The binder covers a mostly helical surface of a bacterial DUF4145 domain-containing protein, where nonpolar side chains lie among charged ones. It is a nanobody of 122 residues, numbered sequentially along the chain rather than by an antibody scheme. All structures and binding effects described here come from computation, not from experiment.

Target sequence: MNTQPSPNFAFLAYHDARLVALATQAEEHFARDPAVTLFKLRQFGEVLAKRAAAKVALFVDPDEKQQFLIDRLFDRGAIGATQKQLFHDLRRVGNAAVHEDRGDHAEALHQLRMARELAVWFQRKVDSDYFEEG

Starting nanobody: EVQLQASGGGFVQPGGSLRLSCAASGSTSRIDAWGWFRQAPGKEREFVSAIAVGRFIISYYADSVKGRFTISRDNSKNTVYLQMNSLRAEDTATYYCAPAYSRNSRSSYDYWGQGTQVTVSS

Here is the predicted structure of the unmutated complex.
């Protein structure tokens, strides 16, 4: 099957093709390898957080850990408490899948849904011009 | 706090069909997706299919069942279904359903219930 962009995430192509590629890959691996799905979704969260940071002209140090970037986005007001929790969930669950060998399908499906919630939030934020350059 | 009742299993010859259902009761308002899993004796539990309650556009299937099984849902009854066609001996297993909760819930993925037995044999 040729890899078409995920219908669930394809709207992000306007913003960054990497987001669509990562989400599509996460879905493609879901049935056979939910740990890979969770790894791709952690990467998705990293790319999306950096896109949000760019929208508010927040400098991201190459060595900065995702945890701190999420917190800085929240402190700057670029994301709300709900988005902060969703970003951290993607990070924590992706890390736990590596350490606990617990990346099962129920967890992967939940995180796919959370990733879509973040994608929809990002699209709405951009459409409303809430992301102003500082 | 969610109770799951899976049913519809039974004995069937190869090539036959069965329709499984799983109804949820109790605290069901936070269920956003469903999964079907199966486990044969001596084997690891494996993924069969999943469907979102909400805005997800596609359903997911294991390669071994794609084209033969169809997942569907009835949100008004908090029920998920698995239509199983062209059954093979390798589909013999106990089938379990599992809900996934809203984005504000990170709770257990261990709500599998008793499951329902499917046996495909000549």
């Amino acid at each position: 099957m040729n890899t078409q962009p995920s219908p669930n995430f394809a709207f992000l192509a306007y913003h960054d093709a990497r987001l669509v590629a990562l989400a599509t890959q996460a879905e493609e691996h879901f049935a056979r390898d939910p740990a890979v799905t969770l790894f791709k979704l952690r990467q998705f969260g990293e790319v999306l957080a950096k896109r949000a940071a760019a929208k508010v002209a927040l400098f991201v140090d190459p060595d900065e850990k995702q945890q701190f970037l999420i917190d800085r986005l929240f402190d700057r007001g670029a994301i709300g408490a709900t988005q902060k929790q969703l970003f951290h969930d993607l990070r924590r669950v992706g890390n736990a899948a590596v350490h606990e060998d617990r990346g099962d399908h129920a967890e992967a499906l939940h995180q796919l849904r959370m990733a879509r919630e973040l994608a929809v939030w990002f699209q709405r934020k951009v459409d409303s011009d809430y992301f102003e350059e500082g | 706090e969610v109770q799951l009742q899976a049913s519809g299993g039974g004995f069937v010859q190869p090539g036959g069909s069965l329709r499984l259902s799983c109804a949820a009761s109790g605290s069901t308002s936070r269920i956003d997706a469903w999964g079907w899993f199966r486990q044969a004796p001596g084997k690891e539990r494996e993924f069969v299919s999943a469907i979102a309650v909400g805005r997800f556009i596609i359903s997911y299937y294991a390669d071994s069942v794609k084209g033969r099984f169809t997942i569907s849902r009835d949100n008004s009854k908090n029920t998920v279904y698995l239509q199983m066609n062209s059954l093979r001996a390798e589909d013999t297993a106990t089938y379990y359903c599992a809900p996934a909760y809203s984005r504000n819930s990170r709770s257990s993925y261990d709500y599998w219930g008793q499951g329902t037995q499917v046996t495909v044999s000549s």

At the start, the binder's framework residues F37, F47 and Y60 lie against a patch formed by target F30, A31, H105, L109 and L112. Binder Y60 also hydrogen-bonds to target E27, and binder D63 pairs with target R32. All three CDR loops add contacts. Each variant is built on the best design so far and compared with it.

## Variant 1: D32S and A50P

Binder D32, in CDR1, forms a salt bridge with target R113, while A50, in CDR2, rests against target F30. With serine and proline in their places, predicted binding is sharply reduced. No reliable pose emerges, so there are no new contacts to inspect. Losing the charge pair could matter, as could proline's restriction of the backbone, but this variant cannot separate them. Neither change is kept.

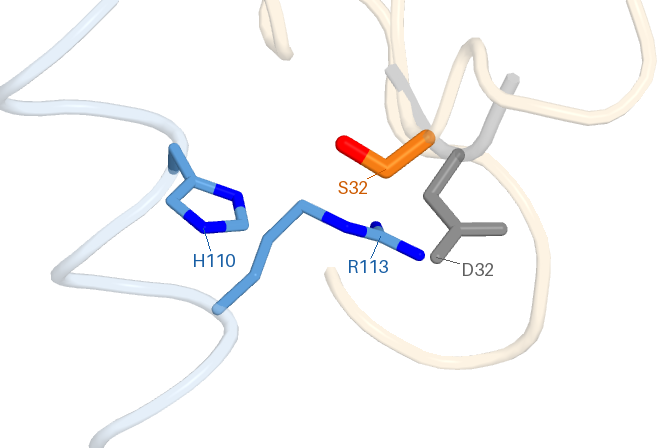
D32S near target H110 and R113, with the old side chain in gray, the new one in orange and target residues in blue. Here and below, any dashes link polar atoms that lie close in one sampled model; only those that persist from model to model count as bonds in the text.

## Variant 2: Y101V

Binder Y101, in CDR3, only grazes target H110. Replacing it with valine is predicted to boost binding. V101 makes no consistent contact, but the pose shifts and binder S107 comes to rest against H110. Any benefit therefore seems indirect, perhaps arising from how the loop settles. Y101V is carried forward.

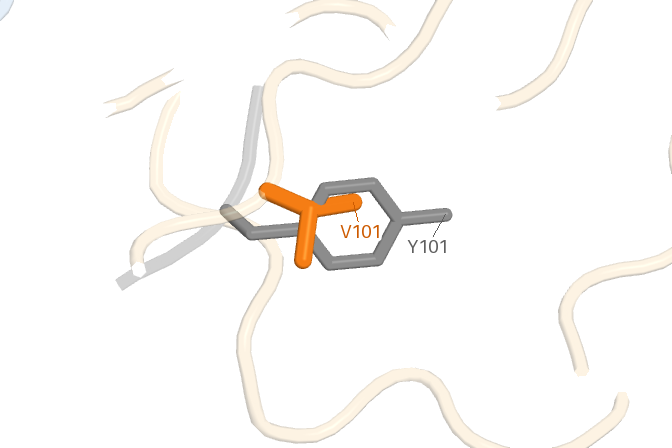
Y101V, with the old binder laid onto the new pose and no target residue close enough to draw.

## Variant 3: S105Y and Y109W

Both changes enlarge CDR3 side chains. Binder S105 brushes target Q85, D89, E107, H110 and Q111, and binder Y109 sits against target H105 and A106. Predicted binding is essentially unchanged.

Y105 meets target D89, W109 keeps the tyrosine's partners, and binder A52 reaches target R113. However, binder A100 leaves target A106, and binder S107 loses a backbone hydrogen bond to target E107. Gains and losses may cancel, and the pair is set aside.

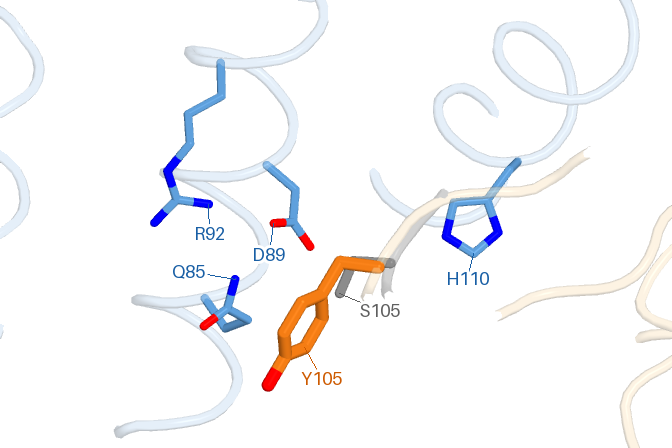
S105Y, shown with target Q85, D89, R92 and H110.

## Variant 4: I58N

Binder I58, in CDR2, leans on target R113. The switch to polar asparagine is expected to hurt. N58 finds no stable partner and the pose moves, separating binder S107 from target E107 and H110, and binder Y109 from target H105. Arginine has a hydrocarbon stem beneath its charged tip, which isoleucine probably covers better than a small amide can. I58 stays.

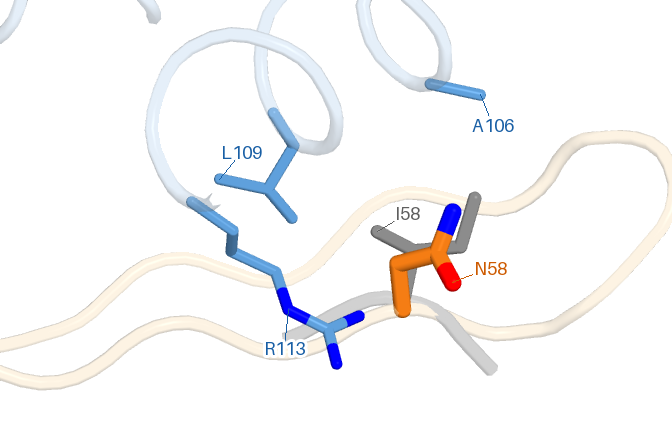
I58N with target A106, L109 and R113, the old binder laid onto the new pose.

## Variant 5: I58M

The same isoleucine, with its contact to target R113, now becomes methionine. Predicted affinity increases. M58 keeps R113 and also reaches target N8, L112 and R116, while binder A52 settles against R113. Methionine is long, flexible and unbranched, which likely lets it spread across the leucine and the arginine stems.

Binder R55 also ends up near the like-charged target R124, a possible cost that does not erase the gain. I58M joins the best design so far.

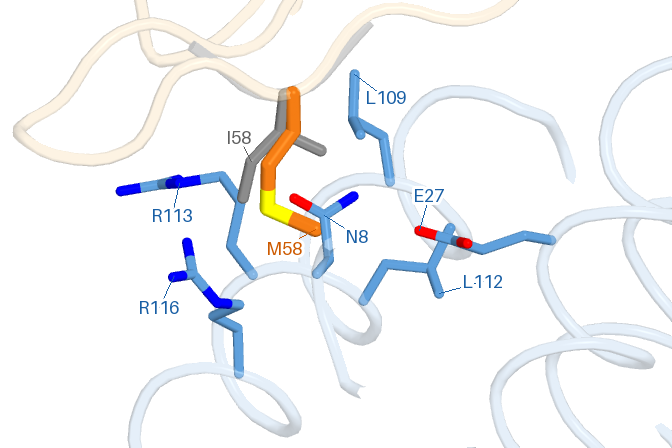
I58M among target N8, E27, L109, L112, R113 and R116.

## Variant 6: F56V and A100L

Binder F56, in CDR2, lies across target R116, E117 and V120, and binder A100, in CDR3, touches target A106. When the first shrinks to valine and the second grows to leucine, the modelled interface improves.

V56 retains only R116, whereas L100 spans target A106 and L109. In the shifted pose, binder R55 lies against target V120, though near the positive R116, and binder S102 meets target H110. Binder D32 loses a hydrogen bond to H110, and binder A33 and R106 part from target L109 and E107, respectively. Leucine may cover the nonpolar patch better, and valine may make room for R55, but neither can be credited alone. Both are carried forward.

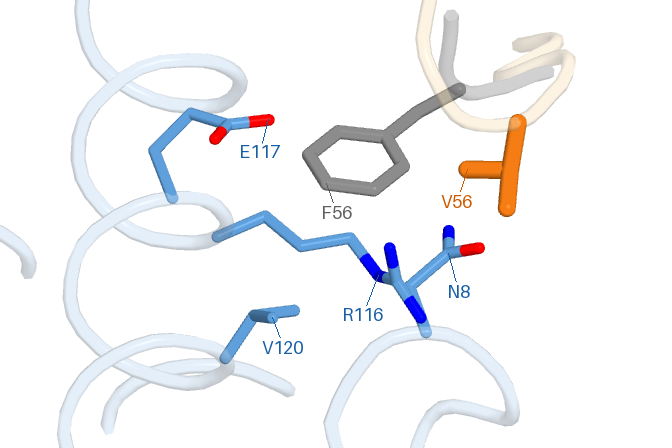
F56V, shown with target N8, R116, E117 and V120.

## Variant 7: V53S

Binder V53, in CDR2, has only a glancing contact with target R113. Serine here leaves predicted binding about where it was. S53 forms a backbone hydrogen bond to R113, a reminder that an added bond need not bring a gain, perhaps because exposed polar groups already bond to water. Valine is retained.

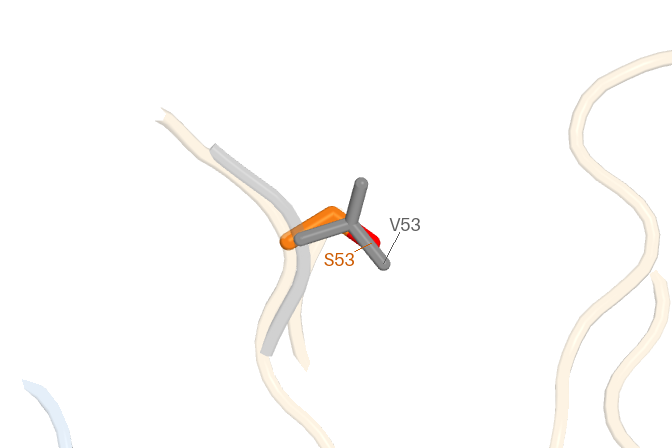
V53S, with no target residue near enough to be drawn.

## Variant 8: P99F

Binder P99, in CDR3, has no lasting contact with the target. Exchanging it for phenylalanine has no clear effect on predicted affinity. The ring finds no regular partner either, so its extra nonpolar surface apparently goes unused. The change is dropped.

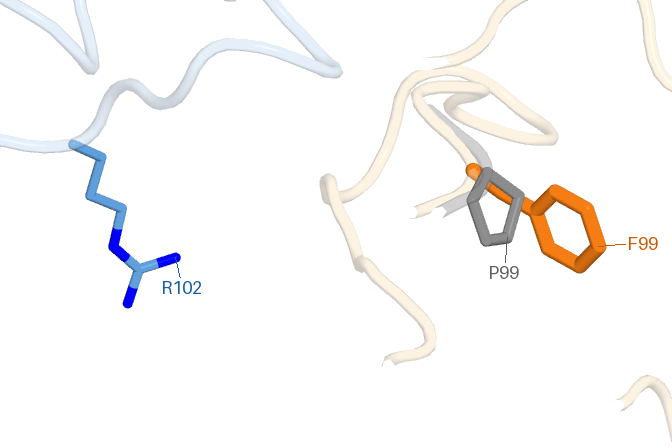
P99F, shown with target R102.

## Variant 9: V101A

In the best design so far, binder V101 just brushes target A106. Trimming it to alanine is expected neither to help nor to hurt. A101 makes the same faint contact, suggesting that valine's branches add little to the interface. V101 remains.

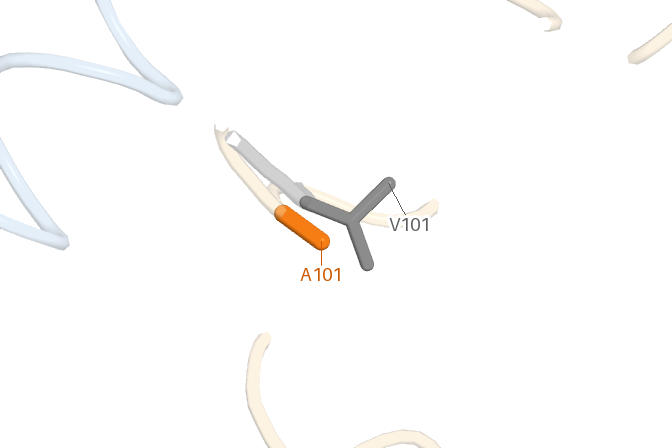
V101A, with no target residue within drawing range.

## Variant 10: V101F

The same valine, at the edge of target A106, is now enlarged to phenylalanine. Predicted binding is again unchanged, and valine stays. F101 also only skims A106. Since small and large side chains both fit in this design, bulk alone is a poor explanation for the earlier gain from removing tyrosine, and the contacts leave that result unresolved.

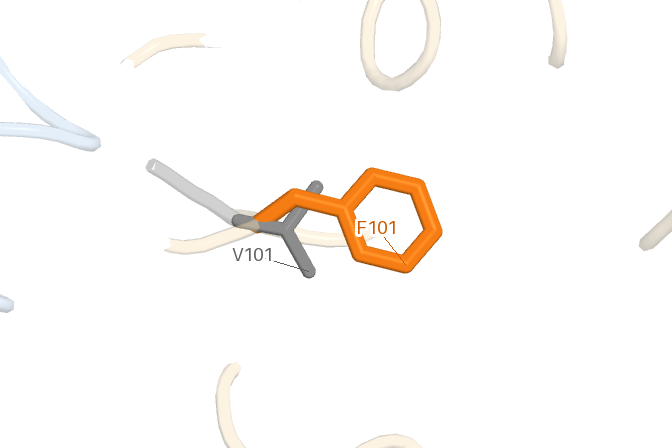
V101F, with no target residue close enough to show.

## Variant 11: R106K

Binder R106, in CDR3, no longer holds any consistent contact with the target. With lysine there, the modelled interface is no better and no worse. K106 keeps the positive charge and is equally unengaged, so the target probably has little means of distinguishing them. The change is not adopted.

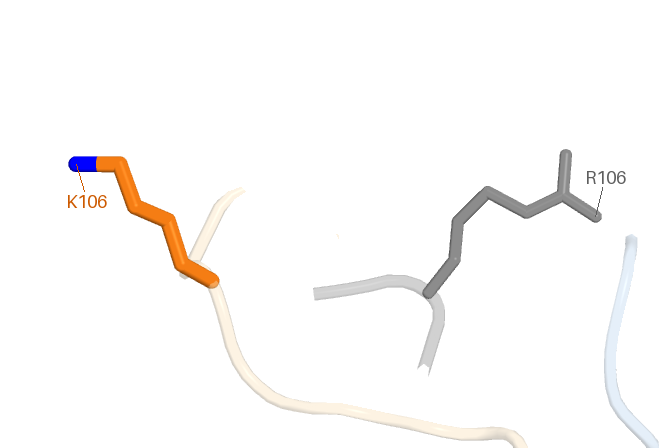
R106K, with the old binder laid onto the new pose and no target residue near enough to draw.

## Variant 12: M58N

Binder M58 nestles among target N8, L112, R113 and R116. Substituting asparagine is predicted to diminish binding greatly. N58 merely grazes target N8 and E27, and as the pose shifts, binder A50 leaves target F30 and binder A52 leaves R113.

A new backbone hydrogen bond from binder V53 to R113 does not compensate, nor does the separation of binder R55 from the like-charged R116. Asparagine has now fared worse than both isoleucine and methionine, which points to a need for nonpolar reach here. M58 stays.

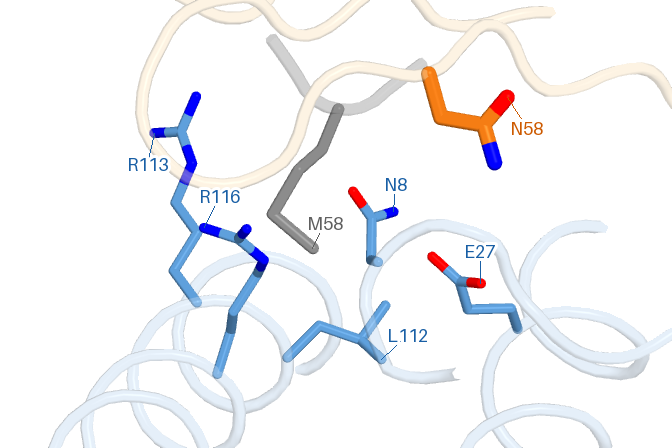
M58N, shown with target N8, E27, L112, R113 and R116.

## Variant 13: D32S

Binder D32 still forms its salt bridge with target R113, and this time serine is introduced alone. Predicted affinity holds steady. S32 hydrogen-bonds to R113, apparently an adequate substitute for the charge pair. This makes A50P the likelier cause of the large loss in variant 1, although the surrounding design has changed since then. D32 is retained.

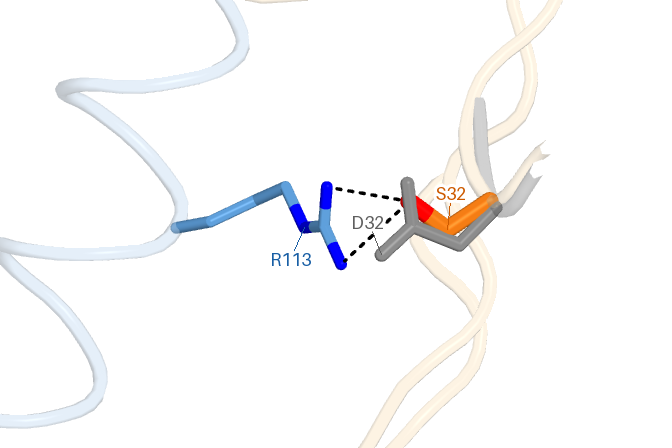
D32S beside target R113.

## Variant 14: R103L

Binder R103, in CDR3, lies against target E107. Changing it to leucine leaves predicted binding much the same. L103 has no dependable contact, so the arginine's touch seems to contribute little despite the opposite charges. The change is set aside.

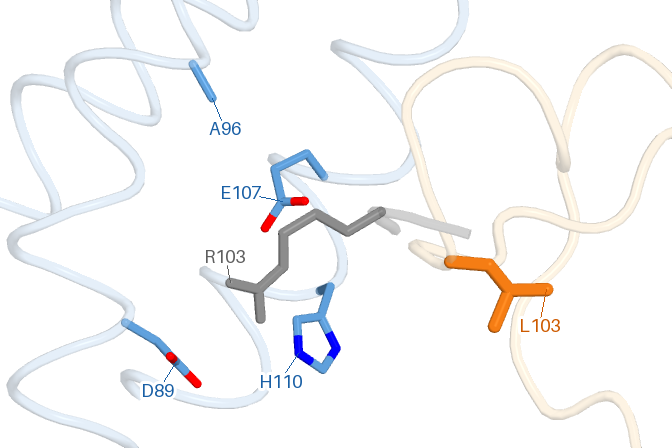
R103L, shown with target D89, A96, E107 and H110.

## Variant 15: D32Y and Y109N

Binder D32 pairs with target R113, and binder Y109 rests on target G103 and A106. Together, the two replacements make no appreciable difference to predicted affinity. Y32 lies against R113, while N109 loses regular contact with the target. Both positions may be tolerant, or a gain at one may offset a loss at the other. Neither change is kept.

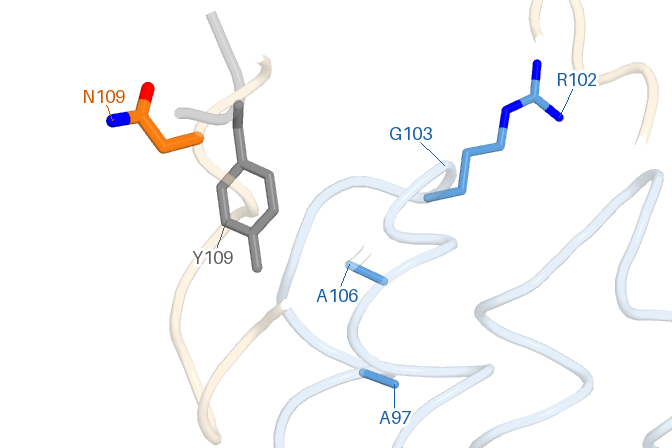
Y109N, shown with target A97, R102, G103 and A106.

## Variant 16: V56T

Binder V56 touches target R116, and threonine replaces one of its methyl groups with a hydroxyl. Predicted binding is effectively unchanged. T56 keeps the contact, probably because the shapes are similar. Binder R55 moves away from the like-charged R116 without evident benefit, and valine stays.

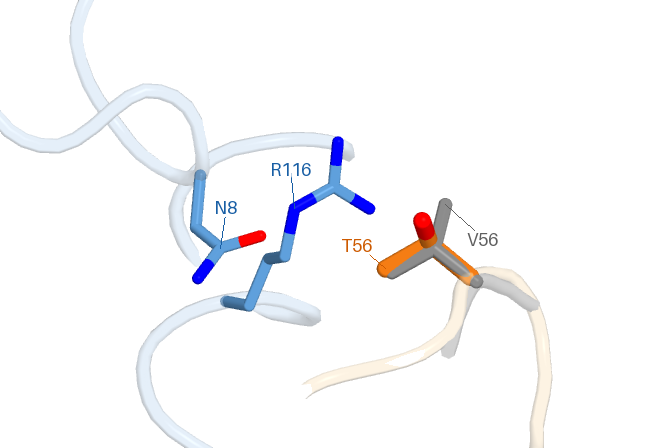
V56T, shown with target N8 and R116.

## What this target wants

The best design overall comes from variant 6 and carries F56V, I58M, A100L and Y101V. Its predicted binding is greatly improved over the start, and its interface is modelled with confidence.

Final nanobody: EVQLQASGGGFVQPGGSLRLSCAASGSTSRIDAWGWFRQAPGKEREFVSAIAVGRVIMSYYADSVKGRFTISRDNSKNTVYLQMNSLRAEDTATYYCAPLVSRNSRSSYDYWGQGTQVTVSS

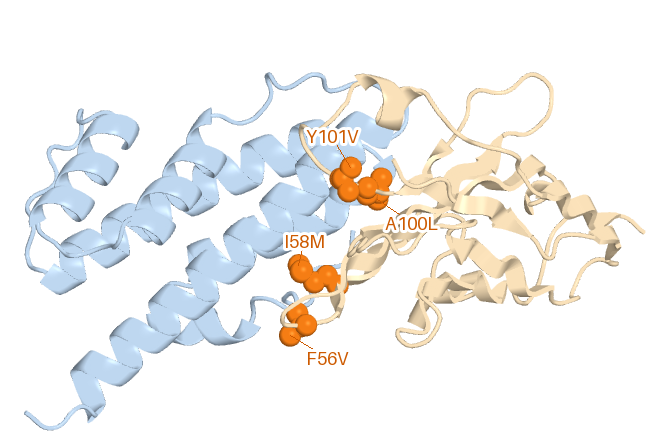
The whole final complex, with the target in pale blue, the binder in pale orange and side chains that differ from the start as orange spheres.

The predictions most clearly favor a long, flexible, nonpolar side chain at binder position 58, where methionine reaches target N8, L112, R113 and R116. They also favor valine at binder position 56, against target R116, combined with leucine at 100, over target A106 and L109. Threonine serves equally well at 56.

Binder F47 and Y60 cover the patch around target F30, with Y60 also bonding to target E27, while binder D63 and R55 form salt bridges with target R32 and E117. These residues are never varied, so their importance is inferred from contacts alone.

Binder position 32 can meet target R113 through a salt bridge or a hydrogen bond. Position 101 accepts valine, alanine or phenylalanine, and the changes tried at 53, 99, 103 and 106 matter little. The predictions argue against asparagine at binder position 58, against the original tyrosine at 101 and, less certainly, against proline at 50, where a small alanine sits against target F30.